# Binding a greasy patch that has an acid at its edge

How does a small protein hold a surface that is mostly oily but carries a negative charge? Oily side chains must be buried against matching ones, while the acid needs a polar or positive partner. A binder that serves only one of these needs leaves the other unmet.

The target is a Fic family protein from Faecalibacterium, perhaps only one domain of it. The binder is a nanobody, whose loops CDR1, CDR2 and CDR3 can all reach the target. Both the structures and the binding outcomes described here are computed, not measured, and whether any of these designs really binds is unknown. Residues are numbered sequentially along each chain, not by an antibody scheme.

Target sequence: MEPAEPSCDGAQTDLLSYCTVPRIRQEIAAFLGIKTASYAIRQYVLPLVETSKLKMTIPDRPGSPRQTYYKARVFGQSKITACQSYWTGRLFA

Starting nanobody sequence: QVQLVESGGGLVQAGGSLRLSCAASERTSSIAVMGWFRQAPGKEREFVAAILWDFGRTDYADSVKGRFTISRDNNKNTISLQMNSLKPEDTAVYYCAAAKAVLGRRRPERYQHWGQGTQVTVSS

Here is the predicted structure of the unmutated complex.
Amino acid sequence: MEPAEPSCDGAQTDLLSYCTVPRIRQEIAAFLGIKTASYAIRQYVLPLVETSKLKMTIPDRPGSPRQTYYKARVFGQSKITACQSYWTGRLFA
Amino acid sequence: QVQLVESGGGLVQAGGSLRLSCAASERTSSIAVMGWFRQAPGKEREFVAAILWDFGRTDYADSVKGRFTISRDNNKNTISLQMNSLKPEDTAVYYCAAAKAVLGRRRPERYQHWGQGTQVTVSS
């Protein structure tokens, strides 16, 4: 297994840019320069999936050999939270 | 086969500016990063700056951050290094390099293609 670069934020940002189109595991590993695709996915991709920054094209079968990963539309845009709620004063204004 | 050709080196007074250019003979899908390294006499080759080829994201050595700017020129297969506020310690041979992958881009052994270098001399 290859260790991560000292700048972990850099690797995540690079990967998000690369995945603006869907990418298979082997493409991601090659882009990062990691020989073992499973290591690349576990160390760099899964944290981004867990935080909804990347999505899977086959989410119901995470281990699918045809799985691809792509940048989520919601990154920076769809973080609509309770602050849009009915209680923001628009009702009473 | 990718060939890299640097230009723009020369002699300049401290505080001055130079712009280096590096032309790649072709764009290939296998190139992920281009960068600049430098080597002063008696010293190891050191990282200066890198840019992700398709995305424009940049990385700089601390010693040049804020003074040097790496950029990609309008799909002409060229990167540039704008060097401002030059100091005598910036004197070195500057090398353009290209790598297939983005991790480890500060380490010269991760780069597969190298230019021949261009001399930059900063006089006091």
């Amino acid at each position: 297994m290859e260790p991560a670069e000292p700048s972990c934020d850099g690797a995540q940002t690079d990967l998000l840019s690369y995945c603006t189109v869907p990418r298979i595991r082997q493409e991601i590993a090659a882009f990062l320069g990691i020989k073992t695709a499973s290591y690349a996915i576990r160390q760099y991709v899964l944290p981004l999936v867990e935080t909804s920054k990347l999505k899977m094209t086959i989410p119901d079968r995470p281990g699918s050999p045809r799985q691809t990963y792509y940048k989520a539309r919601v990154f920076g845009q769809s973080k609509i939270t309770a602050c849009q709620s009915y209680w923001t004063g628009r009702l009473f204004a | 086969q990718v060939q890299l050709v640097e230009s723009g080196g020369g002699l300049v007074q401290a505080g001055g500016s130079l712009r280096l250019s590096c032309a790649a003979s072709e764009r290939t899908s296998s190139i992920a990063v281009m960068g600049w390294f430098r080597q002063a006499p008696g010293k190891e080759r050191e990282f200066v700056a890198a840019i992700l080829w398709d995305f424009g994201r940049t990385d700089y050595a601390d010693s040049v951050k804020g003074r040097f700017t790496i950029s990609r020129d309008n799909n002409k297969n060229t990167i540039s290094l704008q060097m401002n506020s030059l100091k005598p310690e910036d004197t070195a041979v500057y090398y353009c390099a290209a790598a297939k992958a983005v991790l480890g881009r500060r380490r010269p052994e991760r780069y597969q293609h190298w230019g021949q270098g261009t001399q930059v001399t900063v006089s006091s």

What does the starting design offer? In CDR2, Leu52 lies against target Asp14, Phe55 covers Ser17, Tyr18 and Phe31, and Arg57 pairs with Asp14. In CDR3, Val102 and Leu103 bury themselves among target residues that include Phe31, Leu32, Ile34 and Tyr44. Arg105 also pairs with Asp14, and Arg110 reaches the backbone of Gly33. This is the first working design.

## CDR2 over Thr13 and Asp14

How does Leu52 to Phe alter the way the binder recognises the target? Recognition is predicted to worsen, by a large margin. Leu52 sits against target Asp14, but the modelled position of Phe52 is too uncertain to read contacts from. The bulkier aromatic ring may simply not fit here. The working design keeps Leu52.

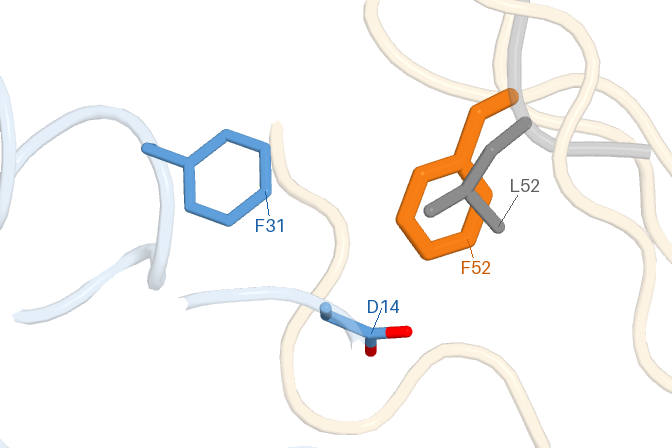
Leu52 to Phe, with the old side chain in gray, the new one in orange, and target residues Asp14 and Phe31 in blue. These views use one predicted model apiece and draw its polar contacts as dashes; only those that persist from model to model count as bonds in the text.

Is binding impaired by Arg57 to Gly together with Ala99 to Gly? Yes, badly, according to the prediction. Arg57 forms a salt bridge with target Asp14, touches Gly10 and Thr13, and hydrogen-bonds to Gly10's backbone. Gly57 has no side chain to do any of this, a likely reason for the loss. Ala99, in CDR3, has no steady contact to lose, but the trial does not separate the edits. Neither is kept.

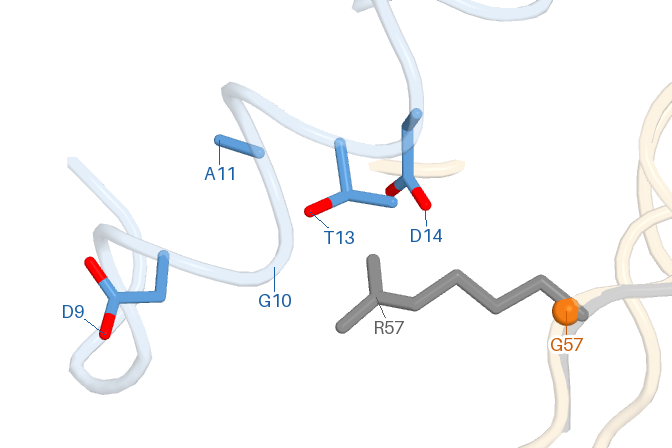
Arg57 to Gly, laid onto the earlier design's pose, near target residues Gly10, Thr13 and Asp14.

Does Arg57 to His improve binding, or is it a liability? It is predicted to improve binding, plainly. The salt bridge and the Gly10 contacts go; His57 instead hydrogen-bonds to target Asp14 and Ser17 and still touches Thr13. Perhaps the shorter side chain suits this spot better than the long arginine. His57 joins the working design.

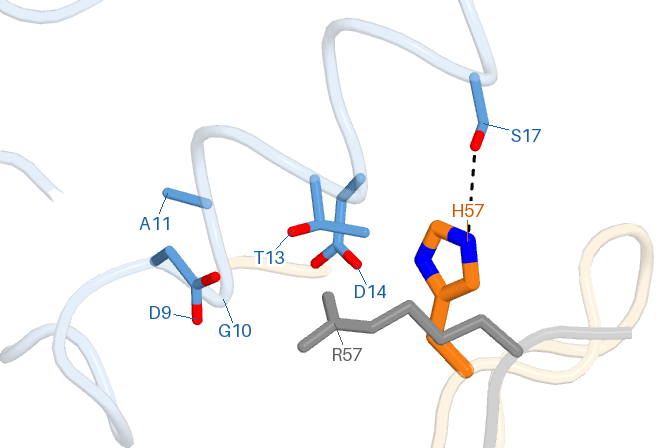
Arg57 to His, near target residues Thr13, Asp14 and Ser17.

Tighter or looser binding after Phe55 to Leu and His57 to Ser? Looser, and by a wide margin in the prediction. Phe55 covers target Ser17, Tyr18 and Phe31, while His57 serves Thr13, Asp14 and Ser17. Neither replacement settles into a reliable modelled position. Both are smaller and neither is aromatic, which may leave the surface poorly covered, though the blame cannot be divided. Phe55 and His57 stay.

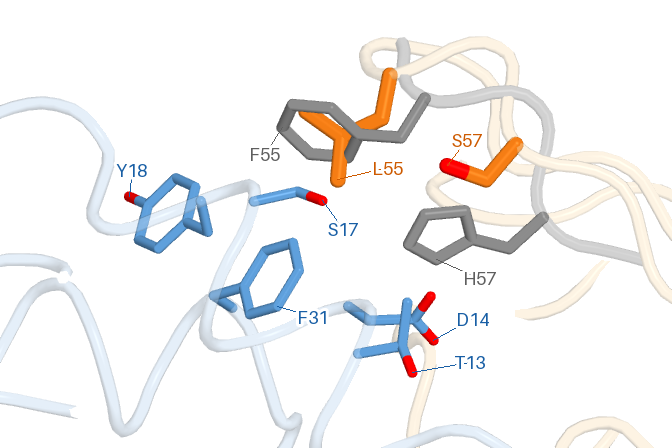
Phe55 to Leu and His57 to Ser, near target residues Asp14, Ser17, Tyr18 and Phe31.

## CDR3 on the oily patch

Rate Leu103 to Val: helps, hurts, or neutral? It hurts, with a large predicted loss. Leu103 nestles against target Leu32, Ile34 and Tyr44, and its backbone hydrogen-bonds with that of Leu32. No dependable placement emerges for Val103. Valine is just as oily but smaller, so it may fill the patch less well. Leu103 remains.

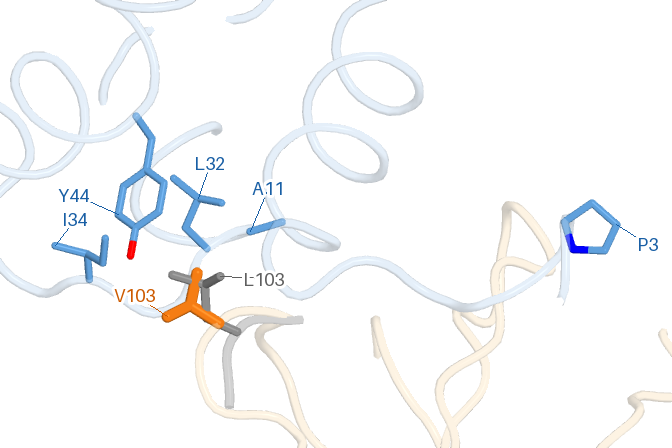
Leu103 to Val, near target residues Leu32, Ile34 and Tyr44.

How do Phe55 to Met and Arg105 to Glu alter the way the binder recognises the target? Recognition worsens greatly in the prediction. In CDR2, Phe55 covers Ser17, Tyr18 and Phe31; in CDR3, Arg105 forms a salt bridge with target Asp14. The new side chains have no trustworthy modelled contacts. Glu105 would bring a negative charge towards a negative residue, a plausible cause, but losing the aromatic ring at 55 may matter too. The working design is unchanged.

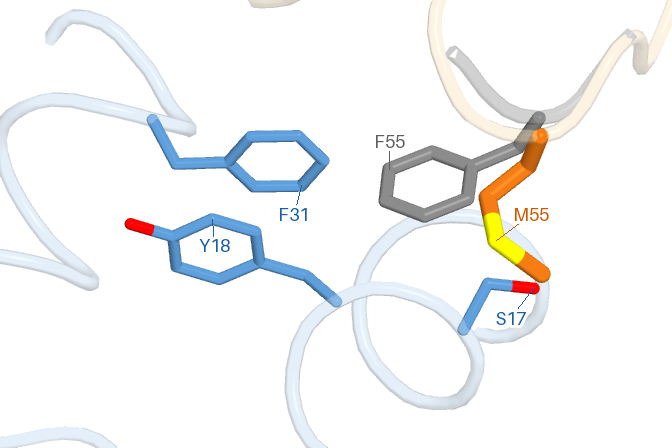
Phe55 to Met, laid onto the earlier design's pose, near target residues Ser17, Tyr18 and Phe31.

## CDR2 and its neighbour in CDR1

Is binding impaired by His57 to Arg with Gln112 to His? Yes, plainly, by prediction. Arg57 regains the salt bridge with target Asp14 and the hydrogen bond to Gly10's backbone, but the bond to Ser17 disappears. Position 112, in CDR3, has no steady target contact before or after. Charge pairing alone apparently does not make arginine the better choice at 57. His57 and Gln112 stay.

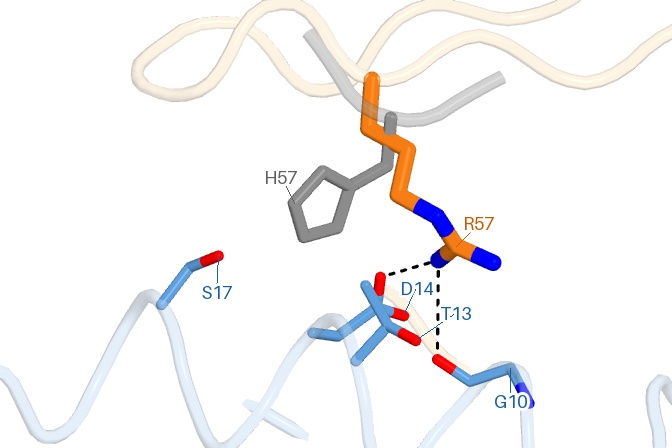
His57 to Arg, near target residues Gly10, Thr13, Asp14 and Ser17.

Do Ala32 to His and His57 to Arg improve binding, or are they a liability? They are a liability, with a plain predicted loss. Ala32, in CDR1, has no steady target contact, whereas His32 reaches Tyr18 and Phe31. Meanwhile Phe55 loses its hold on Tyr18, and Arg57 again exchanges the Ser17 bond for the Asp14 salt bridge. The new contacts at 32 evidently do not make up for the rest of the change. Neither edit is kept.

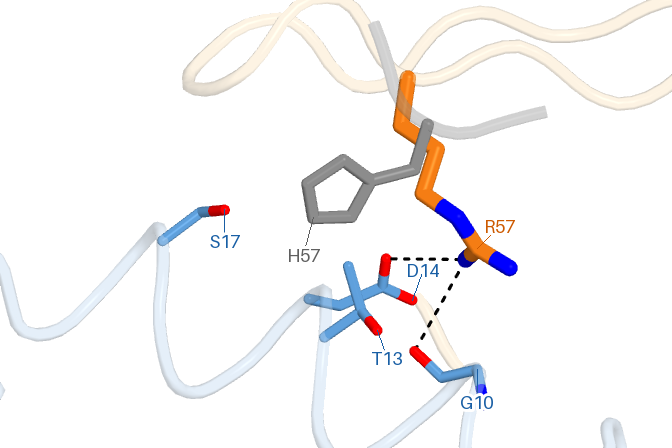
His57 to Arg, from the trial that also changes Ala32 to His, near target residues Gly10, Asp14 and Ser17.

Tighter or looser binding after Leu52 to Phe, now with His57 alongside? Looser, and again the predicted drop is large. Leu52 still rests on target Asp14, and Phe52 still finds no position the prediction can vouch for. The ring seems too bulky here whether residue 57 is arginine or histidine. Leu52 holds its place.

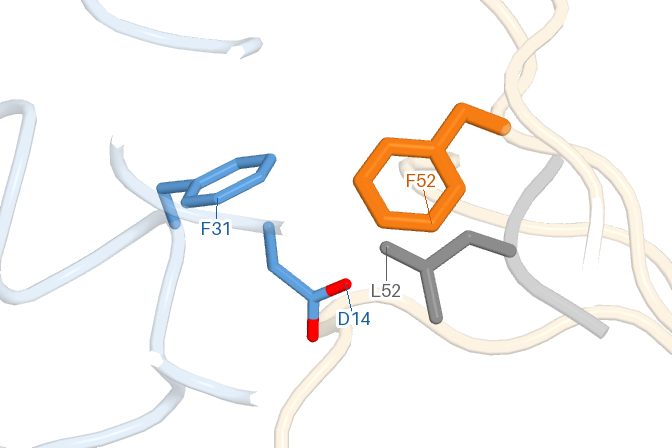
Leu52 to Phe in the design carrying His57, near target residues Asp14 and Phe31.

## CDR3 beside Phe31 and Leu32

Rate Val102 to Ile: helps, hurts, or neutral? It hurts, to a plain degree, in the prediction. Ile102 keeps Val102's contacts with target Phe31 and Leu32 and the backbone hydrogen bond with Phe31, and it also touches Asp14. The contacts therefore do not explain the loss; the extra bulk may be unwelcome. Val102 stays.

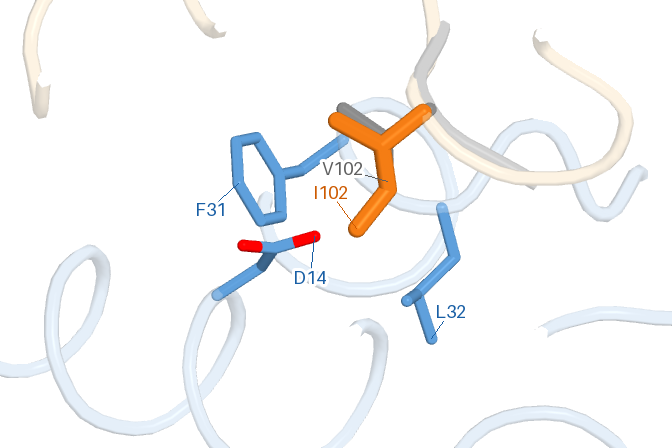
Val102 to Ile, near target residues Asp14, Phe31 and Leu32.

How do Asp59 to Ile and Leu103 to Trp alter the way the binder recognises the target? Recognition is predicted to worsen severely. Asp59, in CDR2, has no steady target contact, while Leu103 is buried against Leu32, Ile34 and Tyr44. Neither new residue can be placed with confidence. Tryptophan may be too large for leucine's site, although Ile59 could contribute. Both edits are dropped.

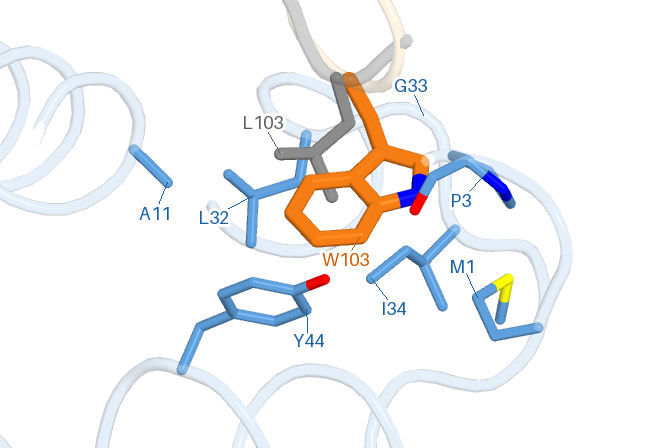
Leu103 to Trp, laid onto the earlier design's pose, near target residues Leu32, Ile34 and Tyr44.

## Three loops around Tyr18 and Phe31

Is binding impaired by Ala32 to Phe with Phe55 to Tyr? Not at all; it is predicted to be plainly enhanced. Phe32, in CDR1, now covers target Tyr18 and Phe31, which Ala32 does not steadily touch. Tyr55 keeps Phe55's contacts with Ser17, Tyr18 and Phe31. The added aromatic surface at 32 is a likely help, but the edits are not tested apart. Both enter the working design.

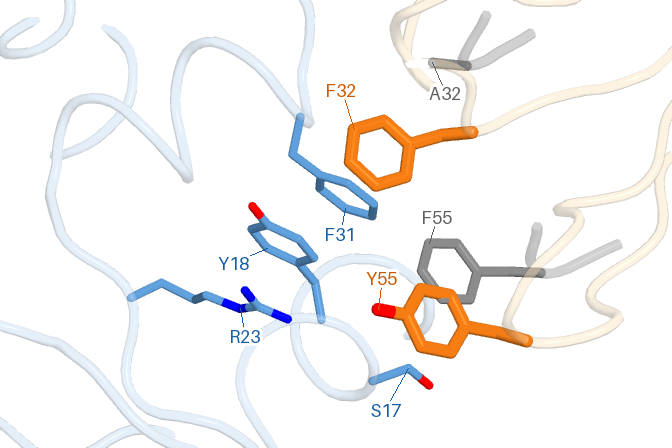
Ala32 to Phe and Phe55 to Tyr, near target residues Ser17, Tyr18 and Phe31.

Do Leu52 to Ile and Leu103 to Ile improve binding, or are they a liability? They are a liability, and a large one by prediction. Yet Ile52 still touches target Asp14, and Ile103 retains Leu32, Ile34 and Tyr44 along with the backbone bond to Leu32. The listed contacts give no reason. Isoleucine matches leucine in size and oiliness but branches differently, so shape may count. Both leucines remain.

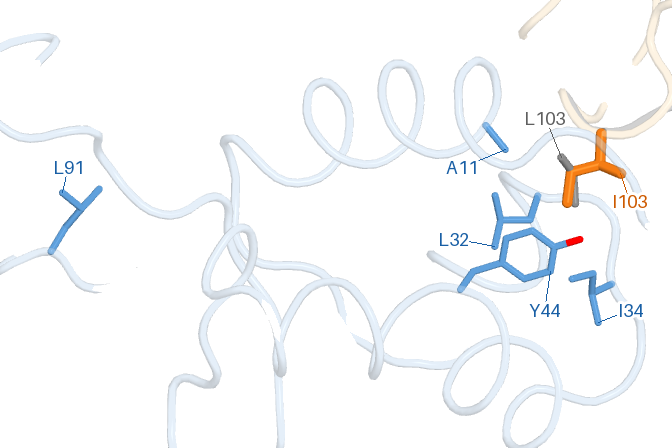
Leu103 to Ile, near target residues Ala11, Leu32, Ile34 and Tyr44.

Tighter or looser binding after Lys100 to Glu and Arg106 to Asn? Tighter, by a plain predicted margin. Both positions are in CDR3, yet Lys100 only grazes target Ala30 and Phe31, Glu100 only grazes Ala30, and residue 106 has no steady contact either way. Tyr55 even lets go of Phe31. The contacts leave this gain unexplained, and the edits' shares are unknown. Both are carried forward.

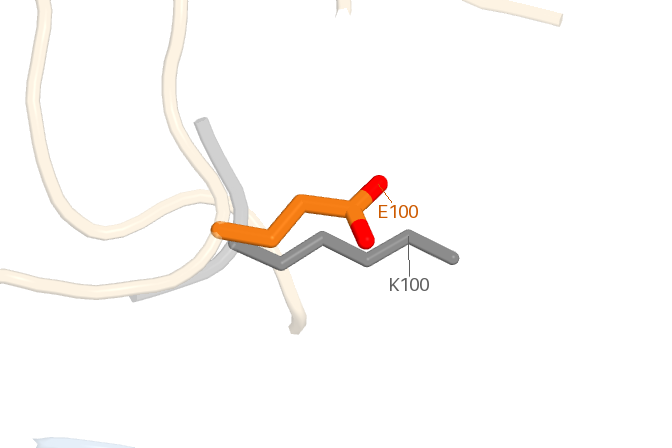
Lys100 to Glu, with no target residue close enough to be drawn.

Rate Leu52 to Met with Tyr55 to His: helps, hurts, or neutral? The pair hurts, with a large predicted loss. Met52 keeps leucine's contact with target Asp14, but His55 touches only Ser17 where Tyr55 also covers Tyr18. The smaller ring may cover less of the surface, though Met52 cannot be cleared. Leu52 and Tyr55 stay.

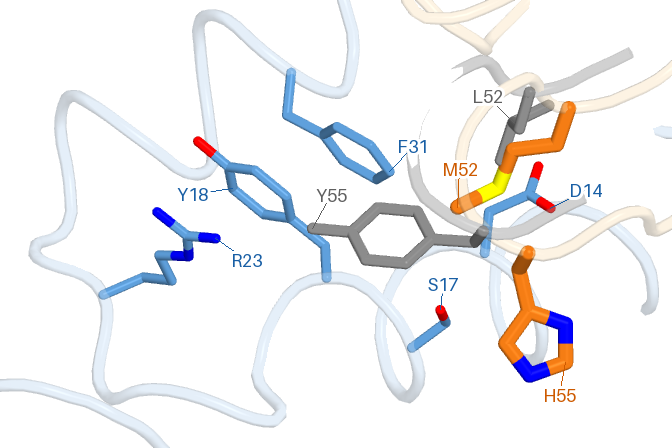
Leu52 to Met and Tyr55 to His, near target residues Asp14, Ser17 and Tyr18.

How do Tyr55 to His and Glu100 to Asp alter the way the binder recognises the target? Recognition worsens, again by a large predicted margin. His55 touches both Ser17 and Tyr18 here and adds a hydrogen bond to Ser17's backbone; Asp100, like Glu100, only skims Ala30. The contacts do not account for the loss, though histidine's smaller, more polar ring may suit this oily surface less. Neither edit is adopted.

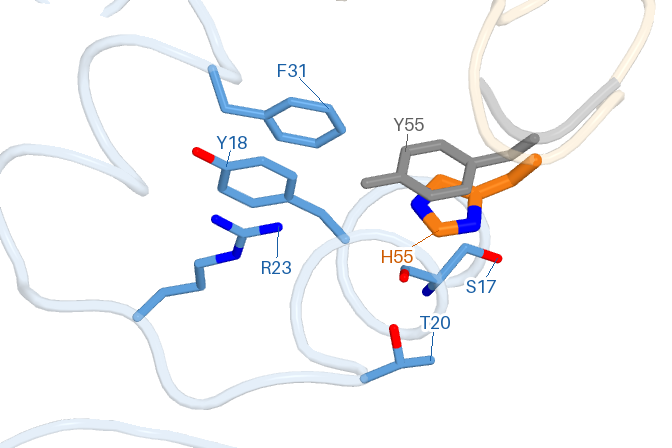
Tyr55 to His, near target residues Ser17, Tyr18 and Phe31.

Is binding impaired by Phe32 to Leu with Arg110 to His? Yes, heavily, in the prediction. Leu32 of the binder keeps target Phe31 but loses Tyr18, and His110 loses arginine's hydrogen bond to the backbone of Gly33. Tyr55 regains Phe31, without rescuing the design. Lost aromatic surface and a lost polar contact are both plausible causes. Phe32 and Arg110 remain.

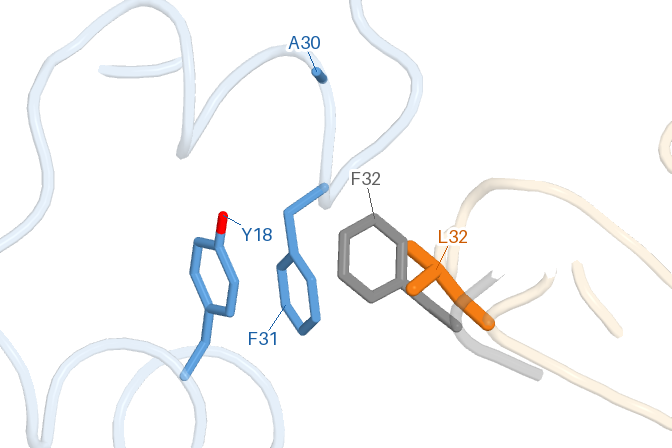
Phe32 to Leu, near target residues Tyr18, Ala30 and Phe31.

The best design overall is therefore the one carrying Phe32, Tyr55, His57, Glu100 and Asn106. Its binding is predicted to be far better than the starting design's, and its modelled interface is confident.

Final nanobody sequence: QVQLVESGGGLVQAGGSLRLSCAASERTSSIFVMGWFRQAPGKEREFVAAILWDYGHTDYADSVKGRFTISRDNNKNTISLQMNSLKPEDTAVYYCAAAEAVLGRNRPERYQHWGQGTQVTVSS

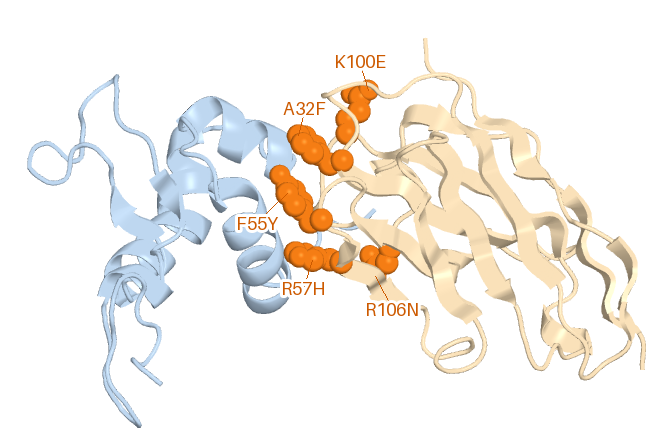
The whole final complex, with the target in pale blue, the binder in pale orange, and side chains that differ from the start as orange spheres.

## What this target wants from a binder

Which positions carry the interface? The predictions favor leucine at 52 and 103. Phenylalanine at 52 and valine at 103 fail badly on their own; the other replacements fail in company, so their share is less certain. Valine suits 102, where the larger isoleucine is predicted to be worse.

Around target Tyr18 and Phe31, the predictions favor large aromatic side chains: phenylalanine at 32, and phenylalanine or tyrosine at 55. Leucine, methionine and histidine at 55 all accompany large losses, always alongside another edit.

What does the acid want? Near Asp14, histidine at 57 is favored over arginine, a preference seen when that edit is made alone. Arginine at 105 supplies the salt bridge, and a negative charge there looks unwise, though it is tested only in a pair. Arginine at 110 appears worth keeping for Gly33, with the same caution.

And the residues that hardly touch the target? Glu100 and Asn106 are favored together for reasons the contacts do not show. The broader lesson is to avoid judging an edit by contacts alone: several replacements here keep them and are still predicted to bind much worse.